Biochemist: Our target is a DUF47 family protein from Pyrobaculum, and the site is a mostly helical surface rich in charged and polar residues. The binder is an antibody Fv, with heavy (HC) and light (LC) chains each numbered sequentially.

Target: MDVVTTLRYRFVRYCVNKAYAEMDLQGVPAEVVNVFDDVVNQIRDLERYFTSLESAVRVVRVDLPEKLKILRERDQALAKVFVKKMVEHCLELDEVANSKISEYLKELLSSF

Starting binder: VH: EVTLKESGPALVKPTQTLTLTCTFSGFSSSIYVRGDGWIRQPPGKALEWLANINRYDEKYYNPSLKNRLTISKDTSKNQVVLTMTNMDPVDTATYYCARIDPQGRMVWGQGTMVTVSS VL: DIQMTQSPSSLSASVGDRVTITCLASEDIFALLAWYQQKPGKAPKLLIYAASNLLSGVPSRFSGSGSGTDYTLTISSLQPEDFATYYCQQNDDYSWTFGGGTKVEIK

Predicted complex (target, then binder):
């Protein structure tokens, strides 16, 4: 598979869902969890824009960082954990790791 | 925490259509969801997923039952409805509704037994 | 569609034994796998989500592991209350496929 097809199929399942499931939110105030749940769902919706390399780059460089900023503003420590796990899982996918998308994911992680 | 309650008939005749309603209640009814759906378990047999519907009204069905199933939701009533056509005695089972949260944890209703017999 | 093959279908073990149950997916399920315990007449109870995350309140003798297509539930020291049927389940955005179940009988 090419990187665009890989992201279309695996971004939500492997990068997002796995990362969020690994977070320990037990004991976190409900209002914080509700913001994270909502934003993570909005991030899942970005999968529909993995239709070309141009749109995939836009998702990773613009749309995804905009959503993640909302998480950081709500709880910086939890947002760092989520972004780290999400980027690490995405980079385990060979098609992502061997593409220009990997550079943008690494930039995203370093900014958090 | 959200509470799920199944409602519908306990007895259905062969060839009839089963309609089951799941009602969500509790303080957590405003919690964001990944999906709502239905699972069944015939007496003494394994759990079998039937259908699920996400917050965007996208619907997914067990392929072996797809032609018999319809799932829908009414967010104003906080309900999810399953319709299953052409019921047969082999469809006798406990039917559960369930909700999966964004972290992938599933919350189940208590289940409702549906018997299909003449 | 995703198929889940769970083994063994049943087993007998003594209190204190290490019990291992395996679940094989027909394709990569990205560790989006849950383990449930079900006792007769009751709804299933979640033990583990995302392959390895132990739900709060579940005894630490339960653990989950695996990746890709191969997943394992381990009970490190079987207790009498662990008599039950166990199910694996993949749960992604499209399907919630269950394994066939493993009945654990305690001697």
């Amino acid at each position: 598979m090419d990187v665009v097809t890989t992201l279309r199929y695996r971004f939500v399942r492997y990068c997002v869902n796995k990362a969020y499931a690994e977070m320990d939110l037990q004991g976190v105030p409900a209002e914080v969890v509700n913001v994270f749940d909502d934003v993570v769902n909005q991030i899942r919706d970005l999968e529909r824009y993995f239709t070309s390399l141009e749109s995939a780059v836009r998702v990773v460089r613009v749309d995804l960082p905009e959503k993640l900023k909302i998480l950081r503003e709500r709880d910086q420590a939890l947002a760092k954990v989520f972004v780290k796990k999400m980027v690490e899982h995405c980079l385990e996918l060979d098609e992502v790791a061997n593409s220009k998308i990997s550079e943008y994911l690494k930039e995203l992680l370093s900014s958090f | 925490e959200v509470t799920l309650k199944e409602s519908g008939p306990a007895l259905v005749k062969p060839t009839q259509t089963l309609t089951l309603t799941c009602t969500f209640s509790g303080f957590s009814s405003s919690i964001y969801v990944r999906g709502d759906g239905w699972i069944r378990q015939p007496p003494g047999k394994a759990l079998e997923w039937l259908a699920n519907i996400n917050r965007y009204d996208e619907k997914y069905y067990n392929p072996s039952l797809k032609n018999r199933l319809t799932i829908s939701k009414d967010t104003s009533k906080n309900q999810v409805v399953l319709t299953m056509t052409n019921m047969d005695p082999v469809d006798t089972a406990t039917y559960y509704c369930a909700r999966i949260d964004p972290q992938g944890r599933m919350v189940w209703g208590q289940g409702t037994m549906v018997t299909v017999s003449s | 569609d995703i198929q889940m093959t769970q083994s063994p279908s049943s087993l007998s073990a003594s209190v204190g034994d290490r019990v291992t149950i395996t679940c094989l997916a027909s394709e990569d399920i990205f560790a989006l796998l849950a383990w449930y315990q079900q006792k007769p007449g009751k709804a299933p109870k979640l033990l583990i989500y995302a392959a390895s995350n132990l739900l709060s309140g579940v005894p630490s003798r339960f653990s989950g592991s695996g990746s890709g297509t191969d997943y394992t539930l381990t009970i490190s020291s079987l207790q009498p209350e662990d008599f039950a049927t166990y199910y694996c389940q993949q749960n992604d955005d499209y399907s919630w496929t269950f394994g066939g179940g493993t009945k654990v009988e305690i001697k």

How should I read the results?

Structural biologist: However reasonable they sound, the structures and effects on binding are all computed, and none is measured. Each round is compared with the baseline, the best design so far.

Biochemist: Round 1 is HC Q103K. This CDR-H3 glutamine hydrogen-bonds to the backbone of target Tyr20 and Met23 and rests against Tyr20 and Leu25. What happens?

Structural biologist: It is predicted to be very harmful, and the antibody can no longer be placed reliably. Lysine probably cannot reproduce the neutral amide's fit to that backbone.

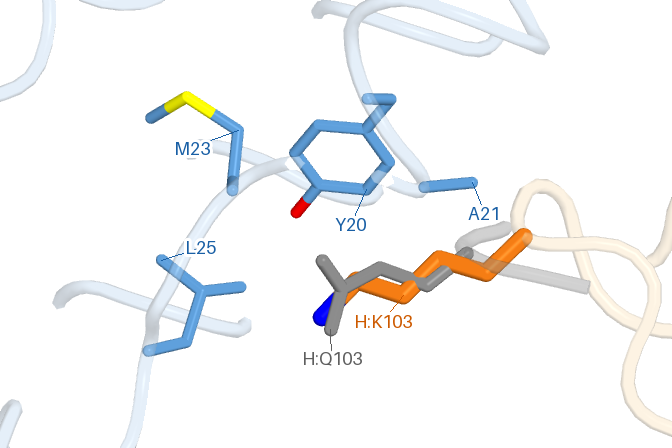
HC Q103K, with the old side chain gray, the new one orange, and target Tyr20, Met23 and Leu25 blue. Here and below, any dashes link polar atoms that lie close in one sampled model; the discussion ignores those that don't recur across predictions.

Biochemist: What about LC A50Q, where the CDR-L2 alanine lies against target Ala21?

Structural biologist: That is a large predicted loss, with no dependable binding geometry. The space facing the helix may be too tight for glutamine.

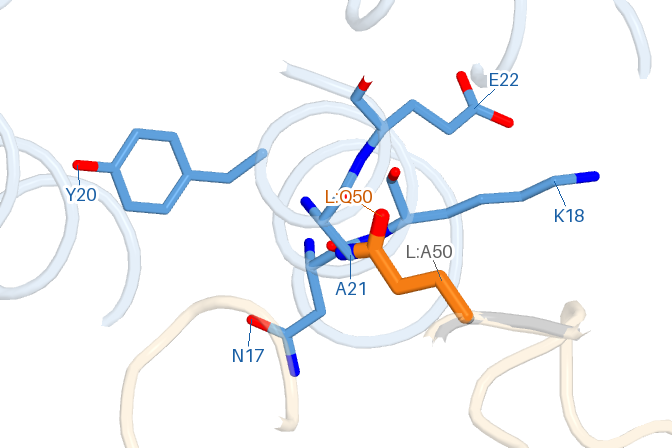
LC A50Q laid onto the earlier pose, near target Tyr20, Ala21 and Glu22.

Biochemist: Round 3 combines HC Y32R, HC P102G and LC N53I. The tyrosine contacts target Asn34, Asp37 and Asp38, the proline meets target Tyr20 and Asp37, and the asparagine hydrogen-bonds to target Ala21's backbone.

Structural biologist: The set is computed to be favorable and becomes the baseline. The backbones of HC Arg32 and Gly102 hydrogen-bond to target Asn41 and Arg44, respectively. LC Ile53 grazes target Ala21 and Glu22, while LC Ala50 loses its contact. Arginine may suit the acidic patch, and glycine frees a backbone that proline constrains, but no mutation can take individual credit.

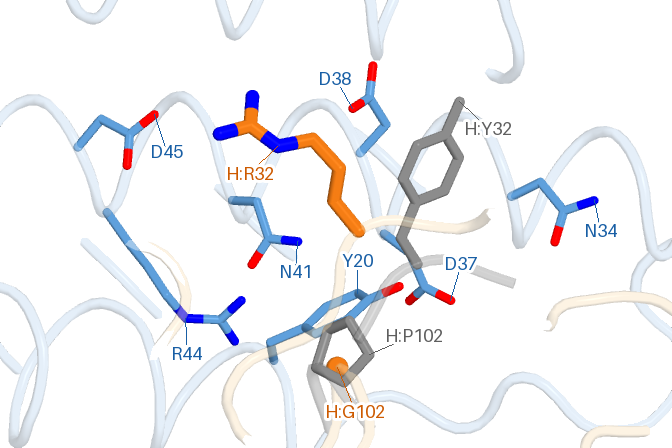
HC Y32R and P102G near target Asp37, Asp38, Asn41 and Arg44.

Biochemist: Then HC F27W, HC R55Q and LC I53V? The phenylalanine brushes target Asn34, and the isoleucine target Ala21 and Glu22. The arginine, in CDR-H2, lies against target Asn41 and salt-bridges to Asp45.

Structural biologist: The calculation disfavors them. HC Trp27 has no lasting contact, HC Gln55 hydrogen-bonds to target Asn41, and LC Val53 meets target Glu22. Removing the arginine's charge pair could be the cost, although HC Tyr56 also loses packing with target Asp45, and LC Asp92 its salt bridge to target Arg13.

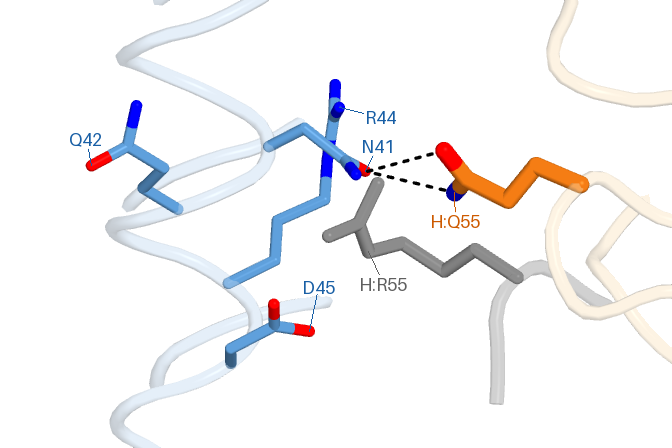
HC R55Q beside target Asn41, Arg44 and Asp45.

Biochemist: Round 5 brings HC Y56D, HC G102S and LC Y94S. HC Tyr56 hydrogen-bonds to target Asp45 and contacts Arg48, the glycine's backbone bonds to target Arg44, and LC Tyr94 leans on target Arg13.

Structural biologist: By the model, this variant is far less likely to bind, and no clear complex emerges. Two aromatic contacts are removed, and the new aspartate may repel target Asp45.

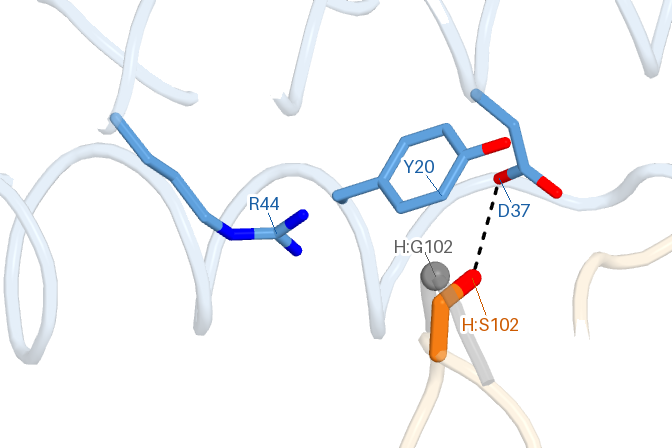
HC G102S with target Tyr20, Asp37 and Arg44.

Biochemist: How about HC R34W, LC Y49K and LC D92E? The CDR-H1 arginine presses against target Arg44 despite their like charges, the framework tyrosine skims target Ala21, and the CDR-L3 aspartate pairs with target Arg13.

Structural biologist: Together they are strongly disfavored by the calculation. Without a trustworthy arrangement of the chains, the contacts cannot say which mutation is responsible.

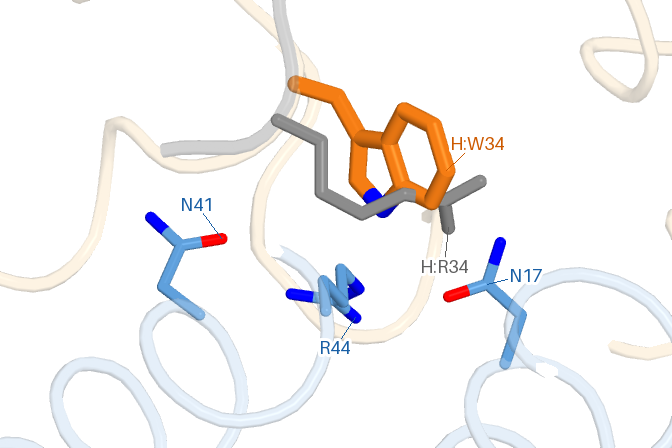
HC R34W near target Asn17, Asn41 and Arg44.

Biochemist: Round 7 has HC R34E, LC D93P and LC Y94S. The arginine meets target Arg44, the aspartate lightly contacts target Val12 and Asn17, and the tyrosine rests on target Arg13.

Structural biologist: This is a predicted loss. HC Glu34 only brushes target Asn41, forming no salt bridge with Arg44. Neither new LC residue holds a contact, and LC Asp92 loses packing with target Arg13. HC Gln103 gains contact with target Ala21, but the loosened CDR-L3 may outweigh that.

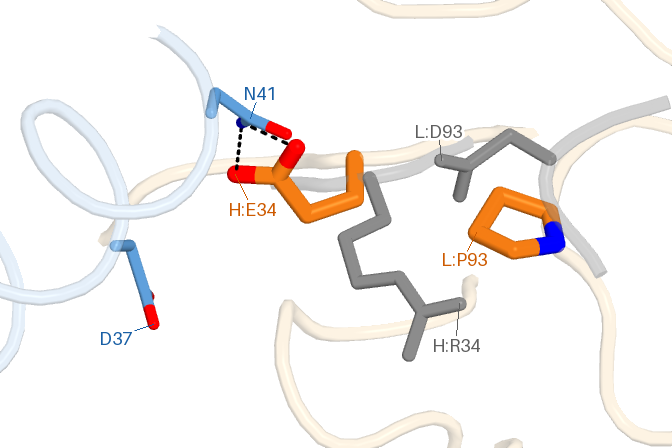
HC R34E and LC D93P with target Asp37 and Asn41, the old binder laid onto the new pose.

Biochemist: And LC D92N alone? The aspartate both touches target Arg13 and salt-bridges to it.

Structural biologist: It is computed to be unfavorable. Asparagine keeps no stable contact despite its similar size, which suggests that the charge matters in this baseline.

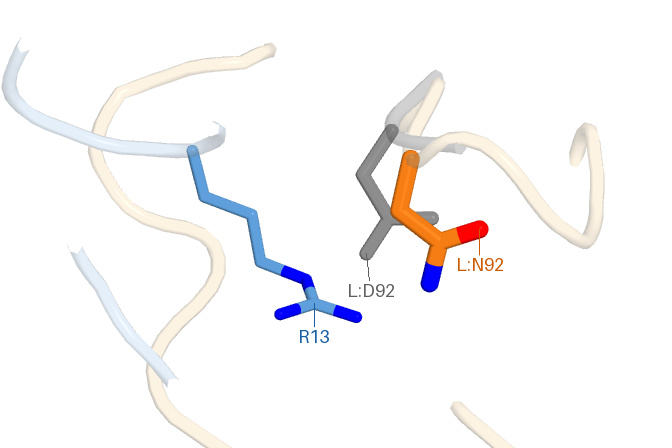
LC D92N beside target Arg13.

Biochemist: Next are HC I31H, G102L and Q103I. The isoleucine has no steady partner, the glycine bonds to target Arg44, and the glutamine to the backbone of target Tyr20 and Met23.

Structural biologist: The predicted loss is large, and the docking becomes uncertain. Isoleucine cannot make glutamine's side-chain hydrogen bonds, and leucine may crowd CDR-H3, though these effects are not separated.

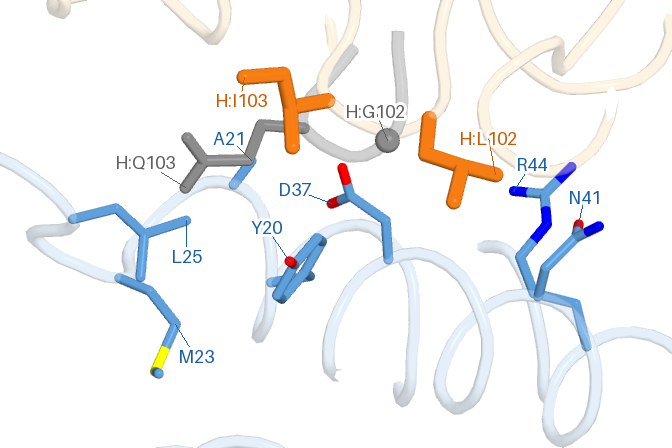
HC Q103I and G102L near target Tyr20, Met23, Asp37 and Arg44.

Biochemist: Round 10 is LC D93Y, at an aspartate that only just reaches target Val12 and Asn17. How does it fare?

Structural biologist: It is predicted to be very harmful, leaving no credible placement. Such faint contacts do not explain that; perhaps the ring is too bulky or distorts CDR-L3.

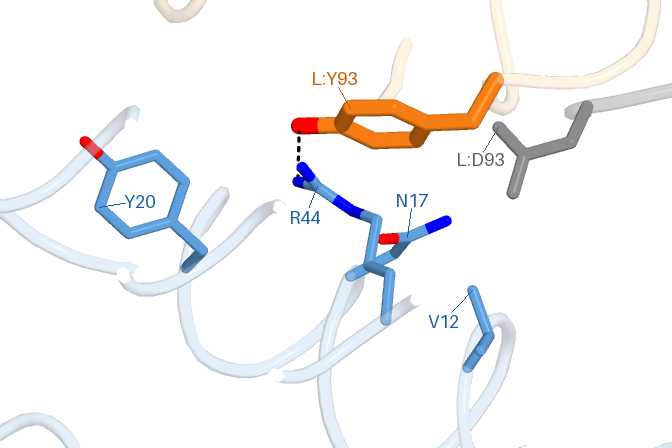
LC D93Y with target Val12, Asn17 and Tyr20.

Biochemist: What of HC G102W, where the backbone hydrogen-bonds to target Arg44?

Structural biologist: Binding becomes much less likely by the model, which finds no convincing complex. The loop probably lacks room for an indole or needs glycine's flexibility.

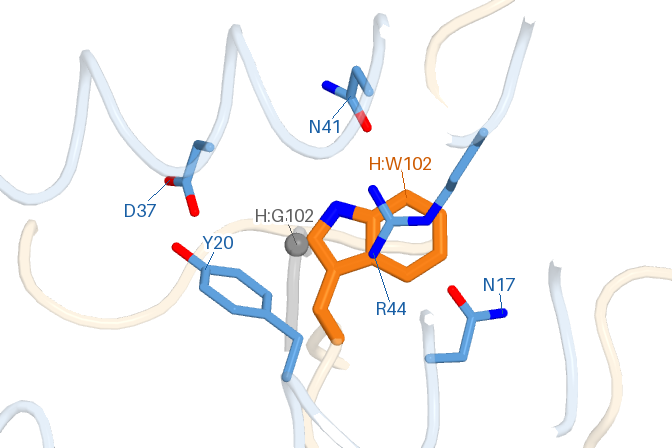
HC G102W among target Tyr20, Asp37 and Arg44.

Biochemist: Round 12 joins HC R34E, HC G35V and LC L32K. The arginine contacts target Arg44, the glycine has no regular partner, and the CDR-L1 leucine sits against target Arg13 and Asn17.

Structural biologist: They are computed to be highly unfavorable, with the binding mode unresolved. Lysine could repel target Arg13, but either HC mutation might contribute.

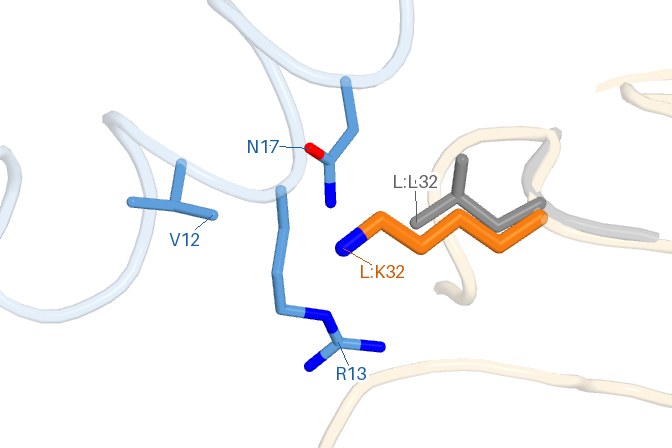
LC L32K laid onto the earlier pose, near target Val12, Arg13 and Asn17.

Biochemist: What does LC D92Q do, at the aspartate paired with target Arg13?

Structural biologist: It brings a large predicted loss and no reliable pose. Like asparagine, glutamine removes the charge, and its extra length may add a poor fit.

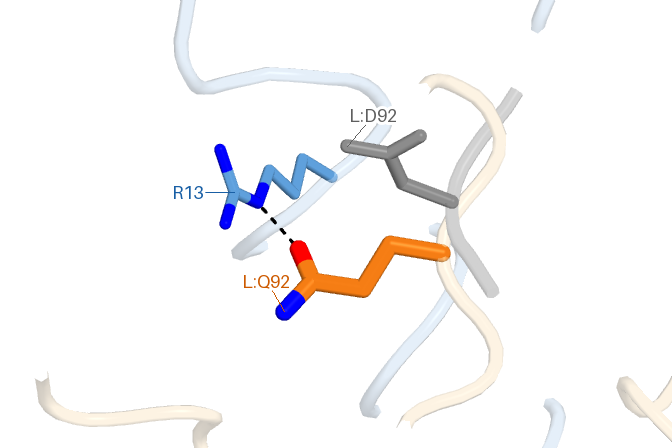
LC D92Q next to target Arg13.

Biochemist: Round 14 is HC I31T, LC F30Y and LC L32Q. The isoleucine holds no contact, the phenylalanine lies across target Arg10, Arg13 and Tyr14, and the leucine meets target Arg13 and Asn17.

Structural biologist: This is a predicted gain, and all three enter the baseline. HC Thr31 stays unengaged, LC Tyr30 keeps the ring's contacts, and LC Gln32 hydrogen-bonds to target Asn17. That polar match may help, but it is not isolated. HC Arg55 now contacts target Arg44, while LC Asp92 loses both packing and its salt bridge with target Arg13, so that pair appears dispensable here.

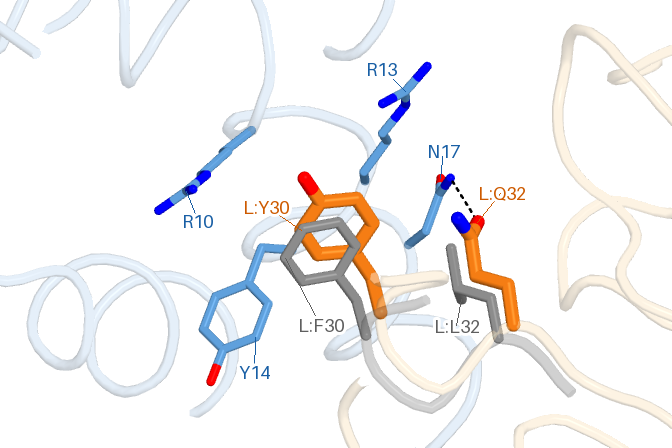
LC F30Y and L32Q with target Arg10, Arg13, Tyr14 and Asn17.

Biochemist: And HC Q103P? The glutamine still bonds to the backbone of target Tyr20 and Met23.

Structural biologist: The calculation strongly disfavors it and cannot settle on an interface. Proline lacks the amide and restricts the loop, again suggesting that glutamine's hydrogen bonds are an anchor.

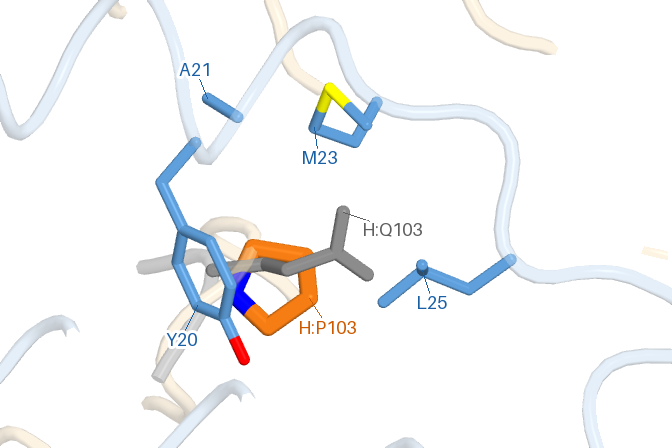
HC Q103P near target Tyr20, Met23 and Leu25.

Biochemist: Round 16 combines HC R34Y, R55E and Q103D. Both arginines contact target Arg44, HC Arg55 salt-bridges to target Asp45 and Glu47, and the glutamine holds target Tyr20, Met23 and Leu25.

Structural biologist: The trio is predicted to be very harmful, with no well-defined complex. Glutamate would probably repel the two target acids, and aspartate cannot donate glutamine's hydrogen bonds, but the blame cannot be divided.

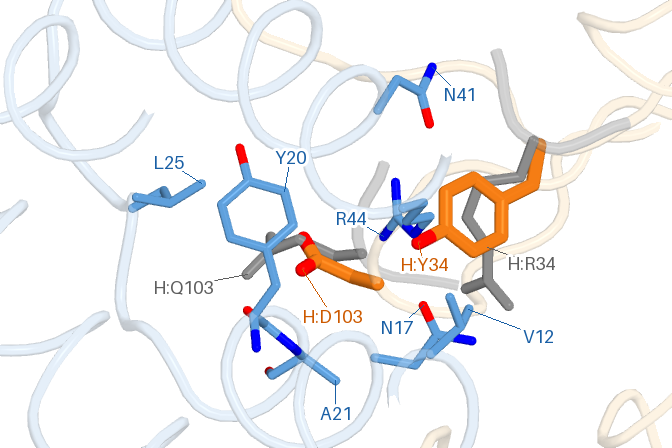
HC R34Y and Q103D laid onto the earlier pose, near target Tyr20, Leu25 and Arg44.

Biochemist: What about HC R34Q alone, at the arginine lying against target Arg44?

Structural biologist: It is predicted to be helpful and is kept. Glutamine retains the contact, probably with less charge repulsion. Tryptophan, tyrosine and glutamate also remove the positive charge, but they differ in shape or charge and appear only alongside other mutations. Elsewhere, HC Thr31 gains a hydrogen bond to target Asp38, and LC Asp93 comes close to the like-charged target Glu47.

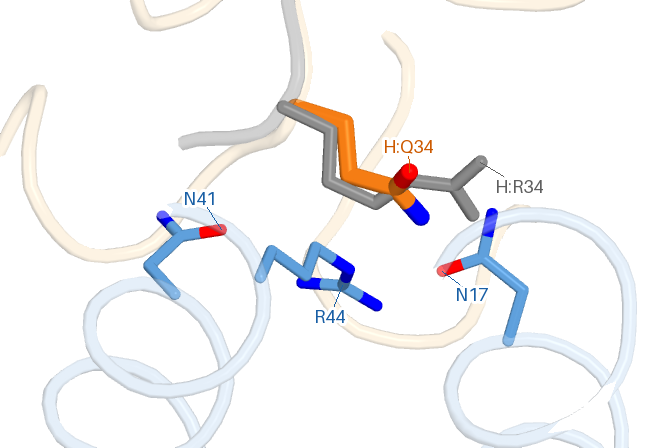
HC R34Q with target Asn17, Asn41 and Arg44.

Biochemist: Which design is best overall?

Structural biologist: This last baseline, a large predicted gain over the start, with a confidently modelled interface. It carries HC I31T, Y32R, R34Q and P102G, with LC F30Y, L32Q and N53I.

Final binder: VH: EVTLKESGPALVKPTQTLTLTCTFSGFSSSTRVQGDGWIRQPPGKALEWLANINRYDEKYYNPSLKNRLTISKDTSKNQVVLTMTNMDPVDTATYYCARIDGQGRMVWGQGTMVTVSS VL: DIQMTQSPSSLSASVGDRVTITCLASEDIYAQLAWYQQKPGKAPKLLIYAASILLSGVPSRFSGSGSGTDYTLTISSLQPEDFATYYCQQNDDYSWTFGGGTKVEIK

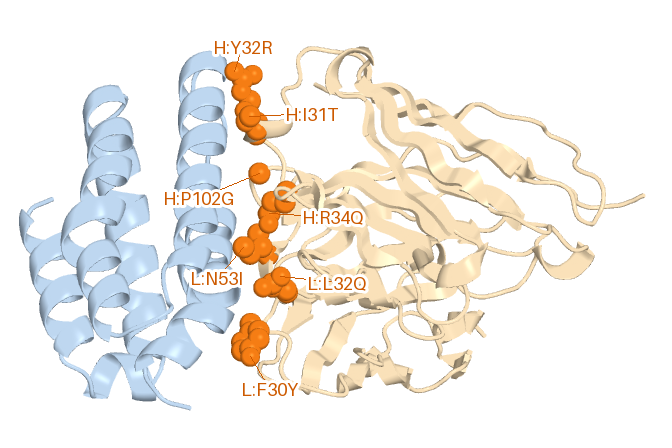
The final complex, with the target pale blue, the binder pale orange, and side chains that differ from the start as orange spheres.

Biochemist: So what does this target want from a binder?

Structural biologist: The predictions favor glutamine at HC 103, bonding to the backbone of target Tyr20 and Met23, beside a small, flexible HC Gly102. They favor positive side chains facing the acids, with HC Arg32 at target Asp38 and HC Arg55 at target Asp45 and Glu47, but neutral HC Gln34 against target Arg44. The backbones of HC Thr31 and Val33 hold target Asn41, and HC Tyr56 engages target Glu47 and Arg48.

On the LC, the favored design has an aromatic Tyr30 across target Arg10 and Arg13, a polar Gln32 against target Arg13, and Tyr49 and Ile53 over target Ala21. Several of these preferences rest on grouped mutations.

The predictions argue against replacing HC Gln103, adding bulk at HC 102, LC 50 or LC 93, and swapping LC Asp92 for an amide, at least while it pairs with target Arg13.